Minibinder designs against RsmD

The target was the 16S rRNA (guanine(966)-N(2))-methyltransferase RsmD from a Clostridiaceae bacterium.

Target sequence: MTRIISGKAKGVRLLGLPGDKVQPTAGRTKEALFSILSSRQISGAFLDLFSGSGQIGLEAASRHFRPVVLIENSRAAQRVIRRNIENTKLNDDVTLLCSNVNKALAKLNDSGQKFDVAFMDPPWKLAIDYFHKLAQPISELLNSEGLLILEHHKNVESPETVTVLEYLNSCKYGSAMLSFYKKAVV

Starting minibinder sequence: MKSASEKRARRIAELRKQLRALQRALRKAQSNVKKLGDYRKIDKQFARQFRKLRRQLREVRAQ

Computed backbone of the complex, before any changes:
């Protein structure tokens, strides 16, 4: 169980999912992510593709990212997200899409919504496969200076940058690695 | 006598056209994928071509 670290909902407790890590490294990874975004003065629209309990997306909303879109397919996780939205009072900043990621990305693309940051923390055993599956539709949803951030296990090599997304760098935090990509130049 | 600047701009435009065509081809190839692992395979199949075209584009822009 963690708390919002900064912004308009600072200090509010967030409910977790059963089986979530009890290790504090998850909180360290969240703090590191937003420290990097802040130091680079990145703001605007935020997409959380595998939202879980909403930890990352709700932190973004608290830190004045707007709009924030959360994608989550699990009904149990959706219930937790709704409770966390209520407790943080971030209702006006956050939209939850209750569908699988493919349908959600298609819907967002049809709406014309673009994003400055897309964050994905898929199941770590499948993280690289999901990166390759979703790279194309995510790149179409990014603004020209937008970033995709992939969370994966530190021992897994970061995906190649030779497609529609260009690898920038990675940072390690405990057992996790954050890999940063920008929209590839054309 | 055409300027070197005009030749460079034409080459840049041609390389960008080829990159956009390659992106469309990748999107089409992945639209028919049924297995999650096959997205990675297709992406890798295109990787060399993207790398080559982007290298050429960087070289022309540095002239």
């Amino acid at each position: 169980m963690t708390r919002i670290i900064s912004g308009k909902a600072k200090g509010v407790r967030l409910l977790g999912l059963p089986g979530d890590k009890v290790q504090p490294t998850a909180g360290r990874t969240k703090e590191a992510l937003f420290s990097i975004l802040s130091s680079r003065q990145i703001s605007g629209a935020f997409l959380d593709l595998f939202s879980g309990s909403g930890q990352i997306g709700l932190e973004a909303a608290s830190r004045h990212f707007r709009p924030v879109v959360l994608i989550e397919n699990s009904r149990a996780a959706q219930r937790v997200i709704r409770r966390n939205i209520e407790n943080t009072k971030l209702n006006d900043d956050v939209t939850l899409l209750c569908s699988n990621v493919n349908k959600a990305l298609a819907k967002l693309n049809d709406s014309g919504q673009k994003f400055d940051v897309a964050f994905m923390d898929p199941p770590w055993k499948l993280a690289i496969d999901y990166f390759h599956k979703l790279a194309q539709p995510i790149s179409e949803l990014l603004n020209s200076e937008g970033l995709l951030i992939l969370e994966h296990h530190k021992n897994v090599e970061s995906p190649e940058t030779v497609t529609v997304l260009e690898y920038l760098n990675s940072c390690k935090y405990g057992s996790a690695m954050l890999s940063f990509y920008k929209k590839a130049v054309v | 006598m055409k300027s070197a600047s005009e030749k460079r701009a034409r080459r840049i435009a041609e390389l960008r056209k080829q990159l956009r065509a390659l992106q469309r081809a990748l999107r089409k190839a992945q639209s028919n994928v049924k297995k999650l692992g096959d997205y990675r395979k297709i992406d890798k199949q295109f990787a060399r071509q993207f790398r080559k075209l982007r290298r050429q584009l960087r070289e022309v822009r540095a002239q």

All structures and effects on binding described here were computed predictions, and none was measured.

The first design made two replacements in the binder's second helix, A47→L and R54→F, and predicted binding came out far weaker than for the starting design. A47 had made no lasting contact, while R54 had formed a hydrogen bond to the backbone of target T163. Phenylalanine cannot supply that bond, and leucine added bulk at position 47. The variant could not be placed reliably on the target, however, so the cause stayed open and neither replacement was kept.

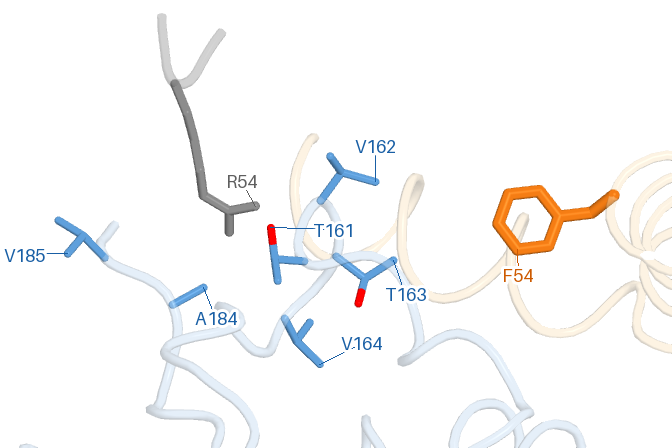
Binder R54→F overlaid on the earlier pose near target T163, V164 and A184, with the old side chain in gray, the new one in orange and target residues in blue. In every panel, a dashed line is a polar contact in that particular model; only those that persist from model to model count as bonds in the text.

The next design paired Q30→E with R54→H and, if tested, would be expected to come out far behind the starting design. Binder Q30, in the first helix, had only grazed target H132 and Q136. Histidine may have fitted poorly where the longer arginine had reached target T163, or the new negative charge at position 30 may have been unwelcome. No dependable complex emerged to distinguish these possibilities.

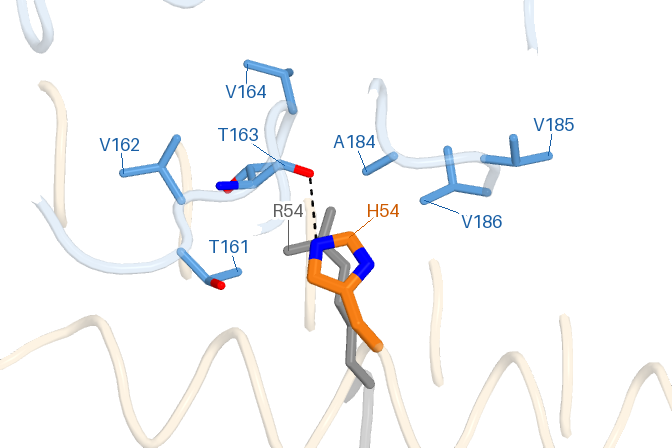
Binder R54→H beside target T163, V164, A184 and V185.

Predicted affinity following R16→L and R40→Q turned out lower than for the starting design. In the first helix, R16 had rested against target V186 and hydrogen-bonded to its backbone. In the second, R40 had lain against target I128 and H132. Both new side chains were shorter and uncharged, so lost reach was a plausible explanation, although the variant's position on the target was uncertain.

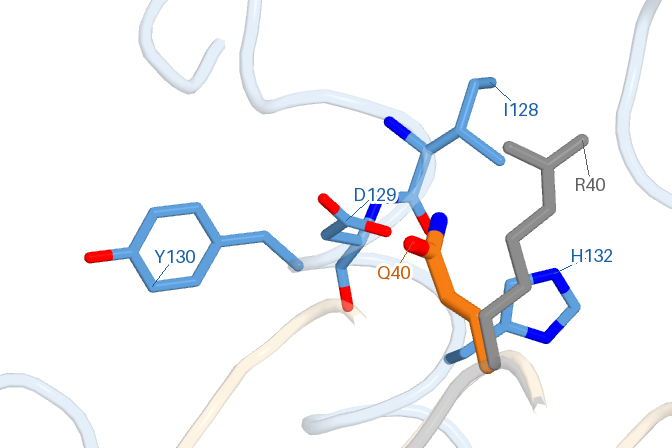
Binder R40→Q overlaid on the earlier pose, with target I128, D129 and H132.

Against the target, the variant with R16→E and D43→E was predicted to perform far worse than the starting design. Glutamate at position 16 reversed the charge and could not donate the hydrogen bond to target V186. Binder D43, in the second helix, had touched and hydrogen-bonded to target H132, a geometry that an extra methylene could have upset. Without a trustworthy bound structure, both readings remained inferences.

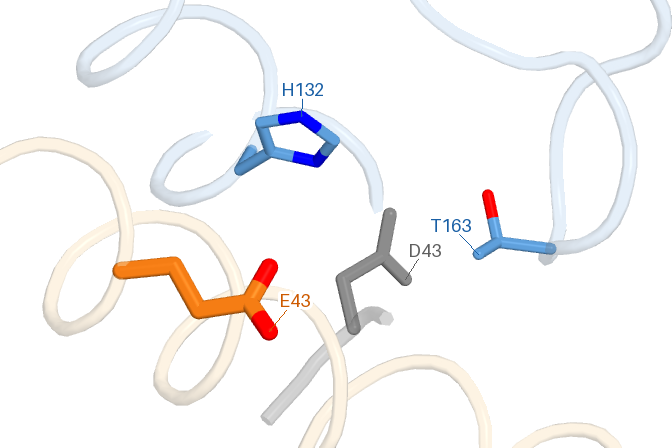
Binder D43→E overlaid on the earlier pose, with target H132 and T163.

With R20→L and D43→L, computed binding came out much weaker than for the starting design. Binder R20, in the first helix, had made only glancing contact with target V186. Leucine at position 43 kept roughly the shape of aspartate but could not hydrogen-bond to target H132. That loss seemed the likelier cause, though the replacements were not separated and no clear binding mode was found.

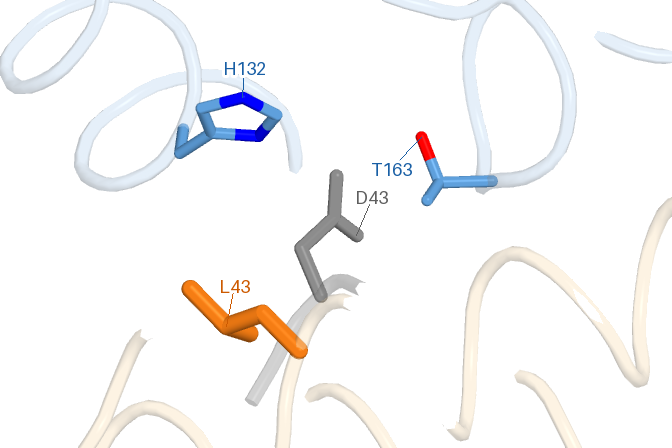
Binder D43→L overlaid on the earlier pose, with target H132 and T163.

A design carrying Q30→H and N32→K, both in the first helix, was expected to come out ahead of the starting design if tested. Binder Q30 had brushed target H132 and Q136, and H30 brushed H132 and K133 instead. Position 32 had no persistent contact before or after. These contacts did not explain the gain. Both replacements were carried forward into the best design so far.

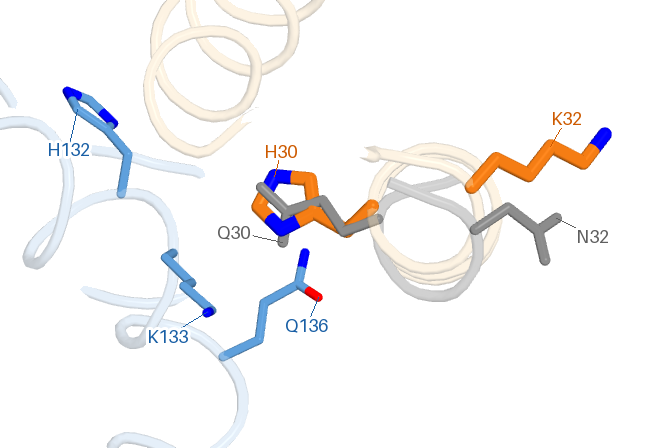
Binder Q30→H and N32→K, with target H132, K133 and Q136.

Modelled affinity after L36→N and F50→Q turned out far lower than for the best design so far. Both positions lay in the second helix, where L36 had nestled among target L126, D129, Y130 and K133, and F50 had covered target V162 and T163. Exchanging hydrophobic side chains for polar amides probably gave up favorable burial at one or both sites. The variant had no reliable placement and was dropped.

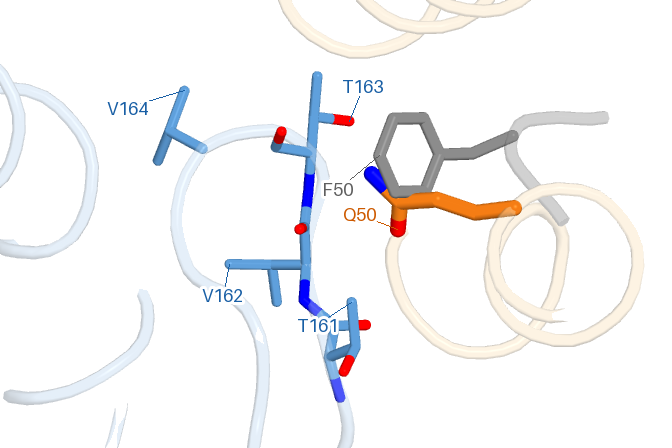
Binder F50→Q beside target V162, T163 and V164.

The variant with Q23→I and V60→A performed better in the predictions than the best design so far. Binder Q23, in the first helix, had by this stage been hydrogen-bonded to the backbone of target T163. I23 instead packed against target V164, while binder R54 regained its bond to the T163 backbone. Position 60, late in the second helix, made no steady contact in either form. The hydrophobic pairing with V164 plausibly helped, but its contribution was not isolated. Both replacements were kept.

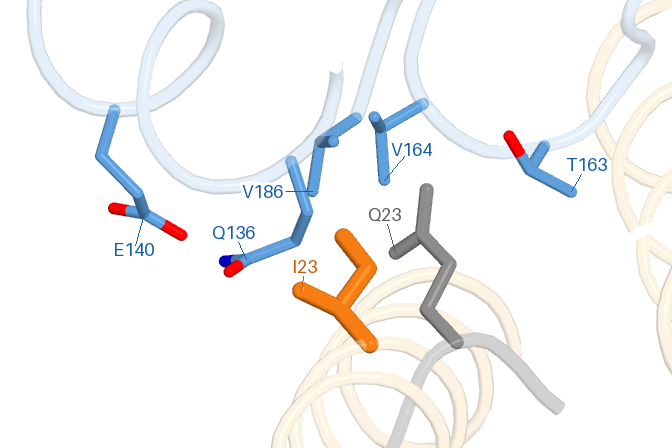
Binder Q23→I with target Q136, E140, T163 and V164.

With I23→R and L36→Y, predicted binding came out far weaker than for the best design so far. Arginine put a charge where isoleucine had met the nonpolar target V164. Tyrosine brought a large ring to the site that leucine had occupied by target L126 and Y130. Either mismatch might have accounted for the lack of a credible complex.

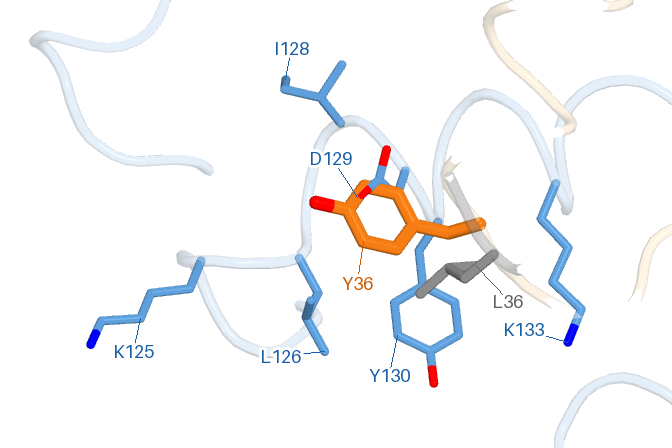
Binder L36→Y overlaid on the earlier pose, among target L126, D129, Y130 and K133.

If tested, the design with R27→A and L36→F would be expected to fall behind the best design so far. Binder R27, in the first helix, had leaned on target Q136 and formed a salt bridge with target E140. Alanine lost the bridge and scarcely reached Q136. F36 kept the same target neighbors as leucine, which made the missing charge pair the more visible explanation, although a poorer fit of the ring could also have contributed.

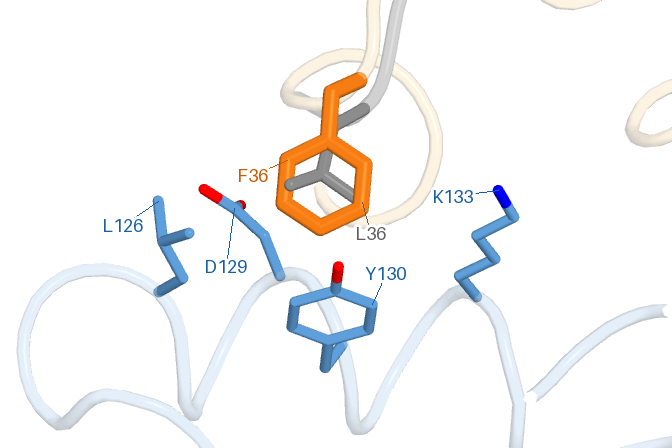
Binder L36→F among target L126, D129, Y130 and K133.

Computed affinity following A4→P and R54→I turned out higher than for the best design so far. Position 4, near the start of the first helix, had no regular target contact with either residue. Binder R54 had hydrogen-bonded to the backbone of target T163 and V185, whereas I54 packed against target V164 and A184. Elsewhere, binder L19 gained contact with target V164, binder L57 met target V186, and binder L26 shifted from target T163 to Q136.

The arginine's hydrogen bonds were therefore dispensable in this setting. A compact aliphatic side chain may have suited this nonpolar patch better than the rings tried earlier, though each had come with a different second replacement. Both P4 and I54 were carried forward.

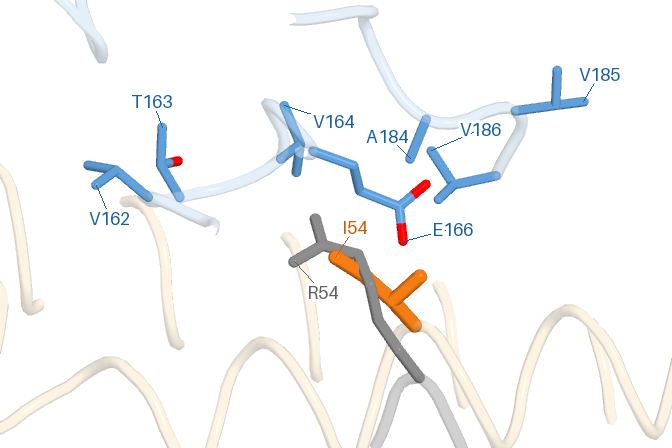
Binder R54→I with target T163, V164, A184 and V185.

Against the target, the variant with I23→V and F50→Y was predicted to perform worse than the best design so far. Binder I23 by then only skimmed target Q136, E140 and V164, and the shorter valine no longer reached V164. Y50 lay against target T163 as phenylalanine had, but binder I54 lost its contact with target A184. The pair may thus have loosened the packing along the target's strands.

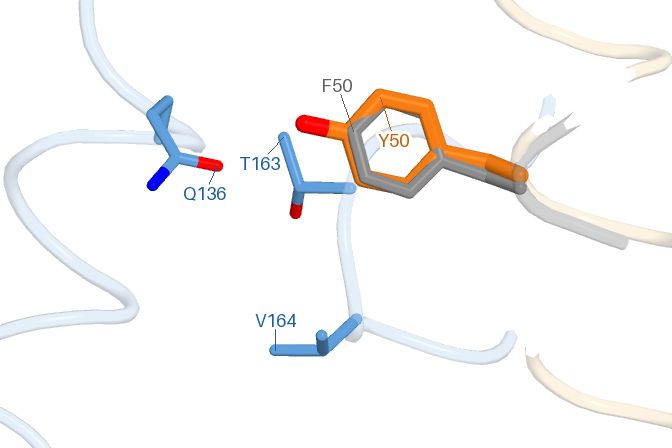
Binder F50→Y with target Q136, T163 and V164.

With L19→A and R61→L, modelled binding came out much weaker than for the best design so far. Binder L19, in the first helix, had packed against target V164 and V186, while R61, near the end of the second, had only lightly touched target V185 and V186. Trimming the leucine probably left a gap in the hydrophobic contact, but the complex was too uncertain to confirm this or to clear R61→L.

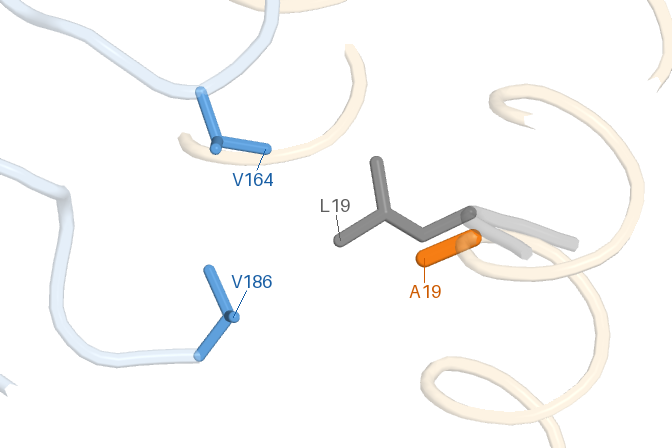
Binder L19→A overlaid on the earlier pose, with target V164 and V186.

A design with L36→G and G37→R was expected to come out far behind the best design so far in a test. Glycine removed the side chain that had sat among target L126, D129, Y130 and K133. Arginine added bulk where binder G37 had just grazed target D129. Lost packing was a likely cause, and moving the glycine could also have changed the local backbone shape. No convincing bound arrangement was obtained.

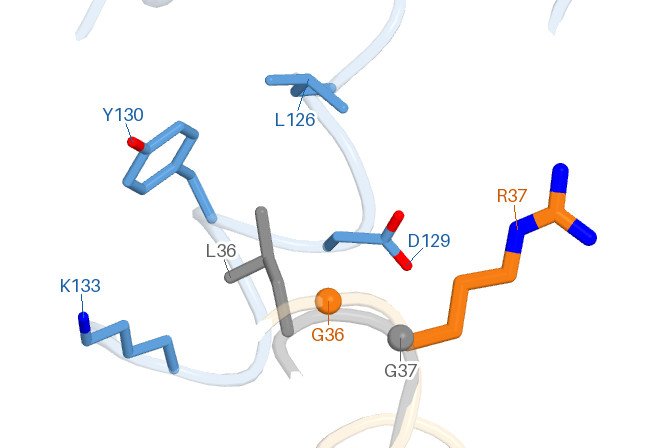
Binder L36→G and G37→R overlaid on the earlier pose, with target L126, D129, Y130 and K133.

Predicted affinity following L36→F and F50→L turned out far lower than for the best design so far. F36 retained leucine's target neighbors and L50 still met target T163, although binder L26 lost its packing against target Q136. These modest changes did not readily explain so large a drop. Both designs containing F36 had fared worse, which suggested a preference for leucine there without proving it.

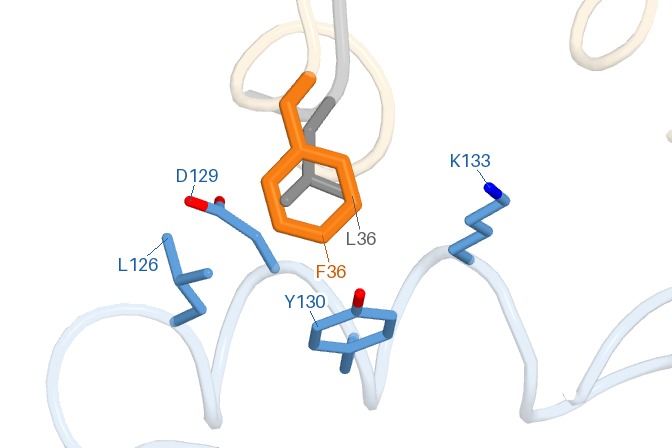
Binder L36→F beside target L126, D129, Y130 and K133.

The best design overall carried A4→P, Q23→I, Q30→H, N32→K, R54→I and V60→A. It was predicted to bind far better than the starting design, with a confidently modelled interface.

Final sequence: MKSPSEKRARRIAELRKQLRALIRALRKAHSKVKKLGDYRKIDKQFARQFRKLIRQLREARAQ

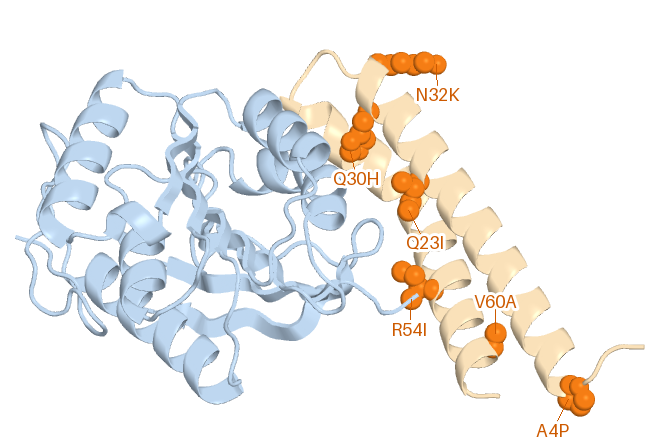
The whole final complex, with the target in pale blue, the binder in pale orange and side chains that differ from the start as orange spheres.

Along the target's strands, the predictions favored hydrophobic binder side chains: L19 against V164 and V186, I54 against V164 and A184, L57 against V186, and F50 against T163, with isoleucine nearby at position 23. On the target's helical surface and adjoining loop, they favored binder L36 among L126, D129, Y130 and K133, the aromatic Y39 against H132 and K133, the long R40 against I128 and H132, and L26 against Q136. Polar partners completed the interface. Binder R16 hydrogen-bonded to the backbone of target V186 and binder D43 to target H132, while binder R27 and R58 formed salt bridges with target E140 and E166, respectively.

The predictions disfavored designs with glycine, asparagine or an aromatic ring at binder position 36, a ring at 54, alanine at 19, or arginine or valine at 23. They also disfavored every design that replaced binder R16, R27, R40, D43 or F50. Because replacements always came in pairs, each preference at a single position remained an inference.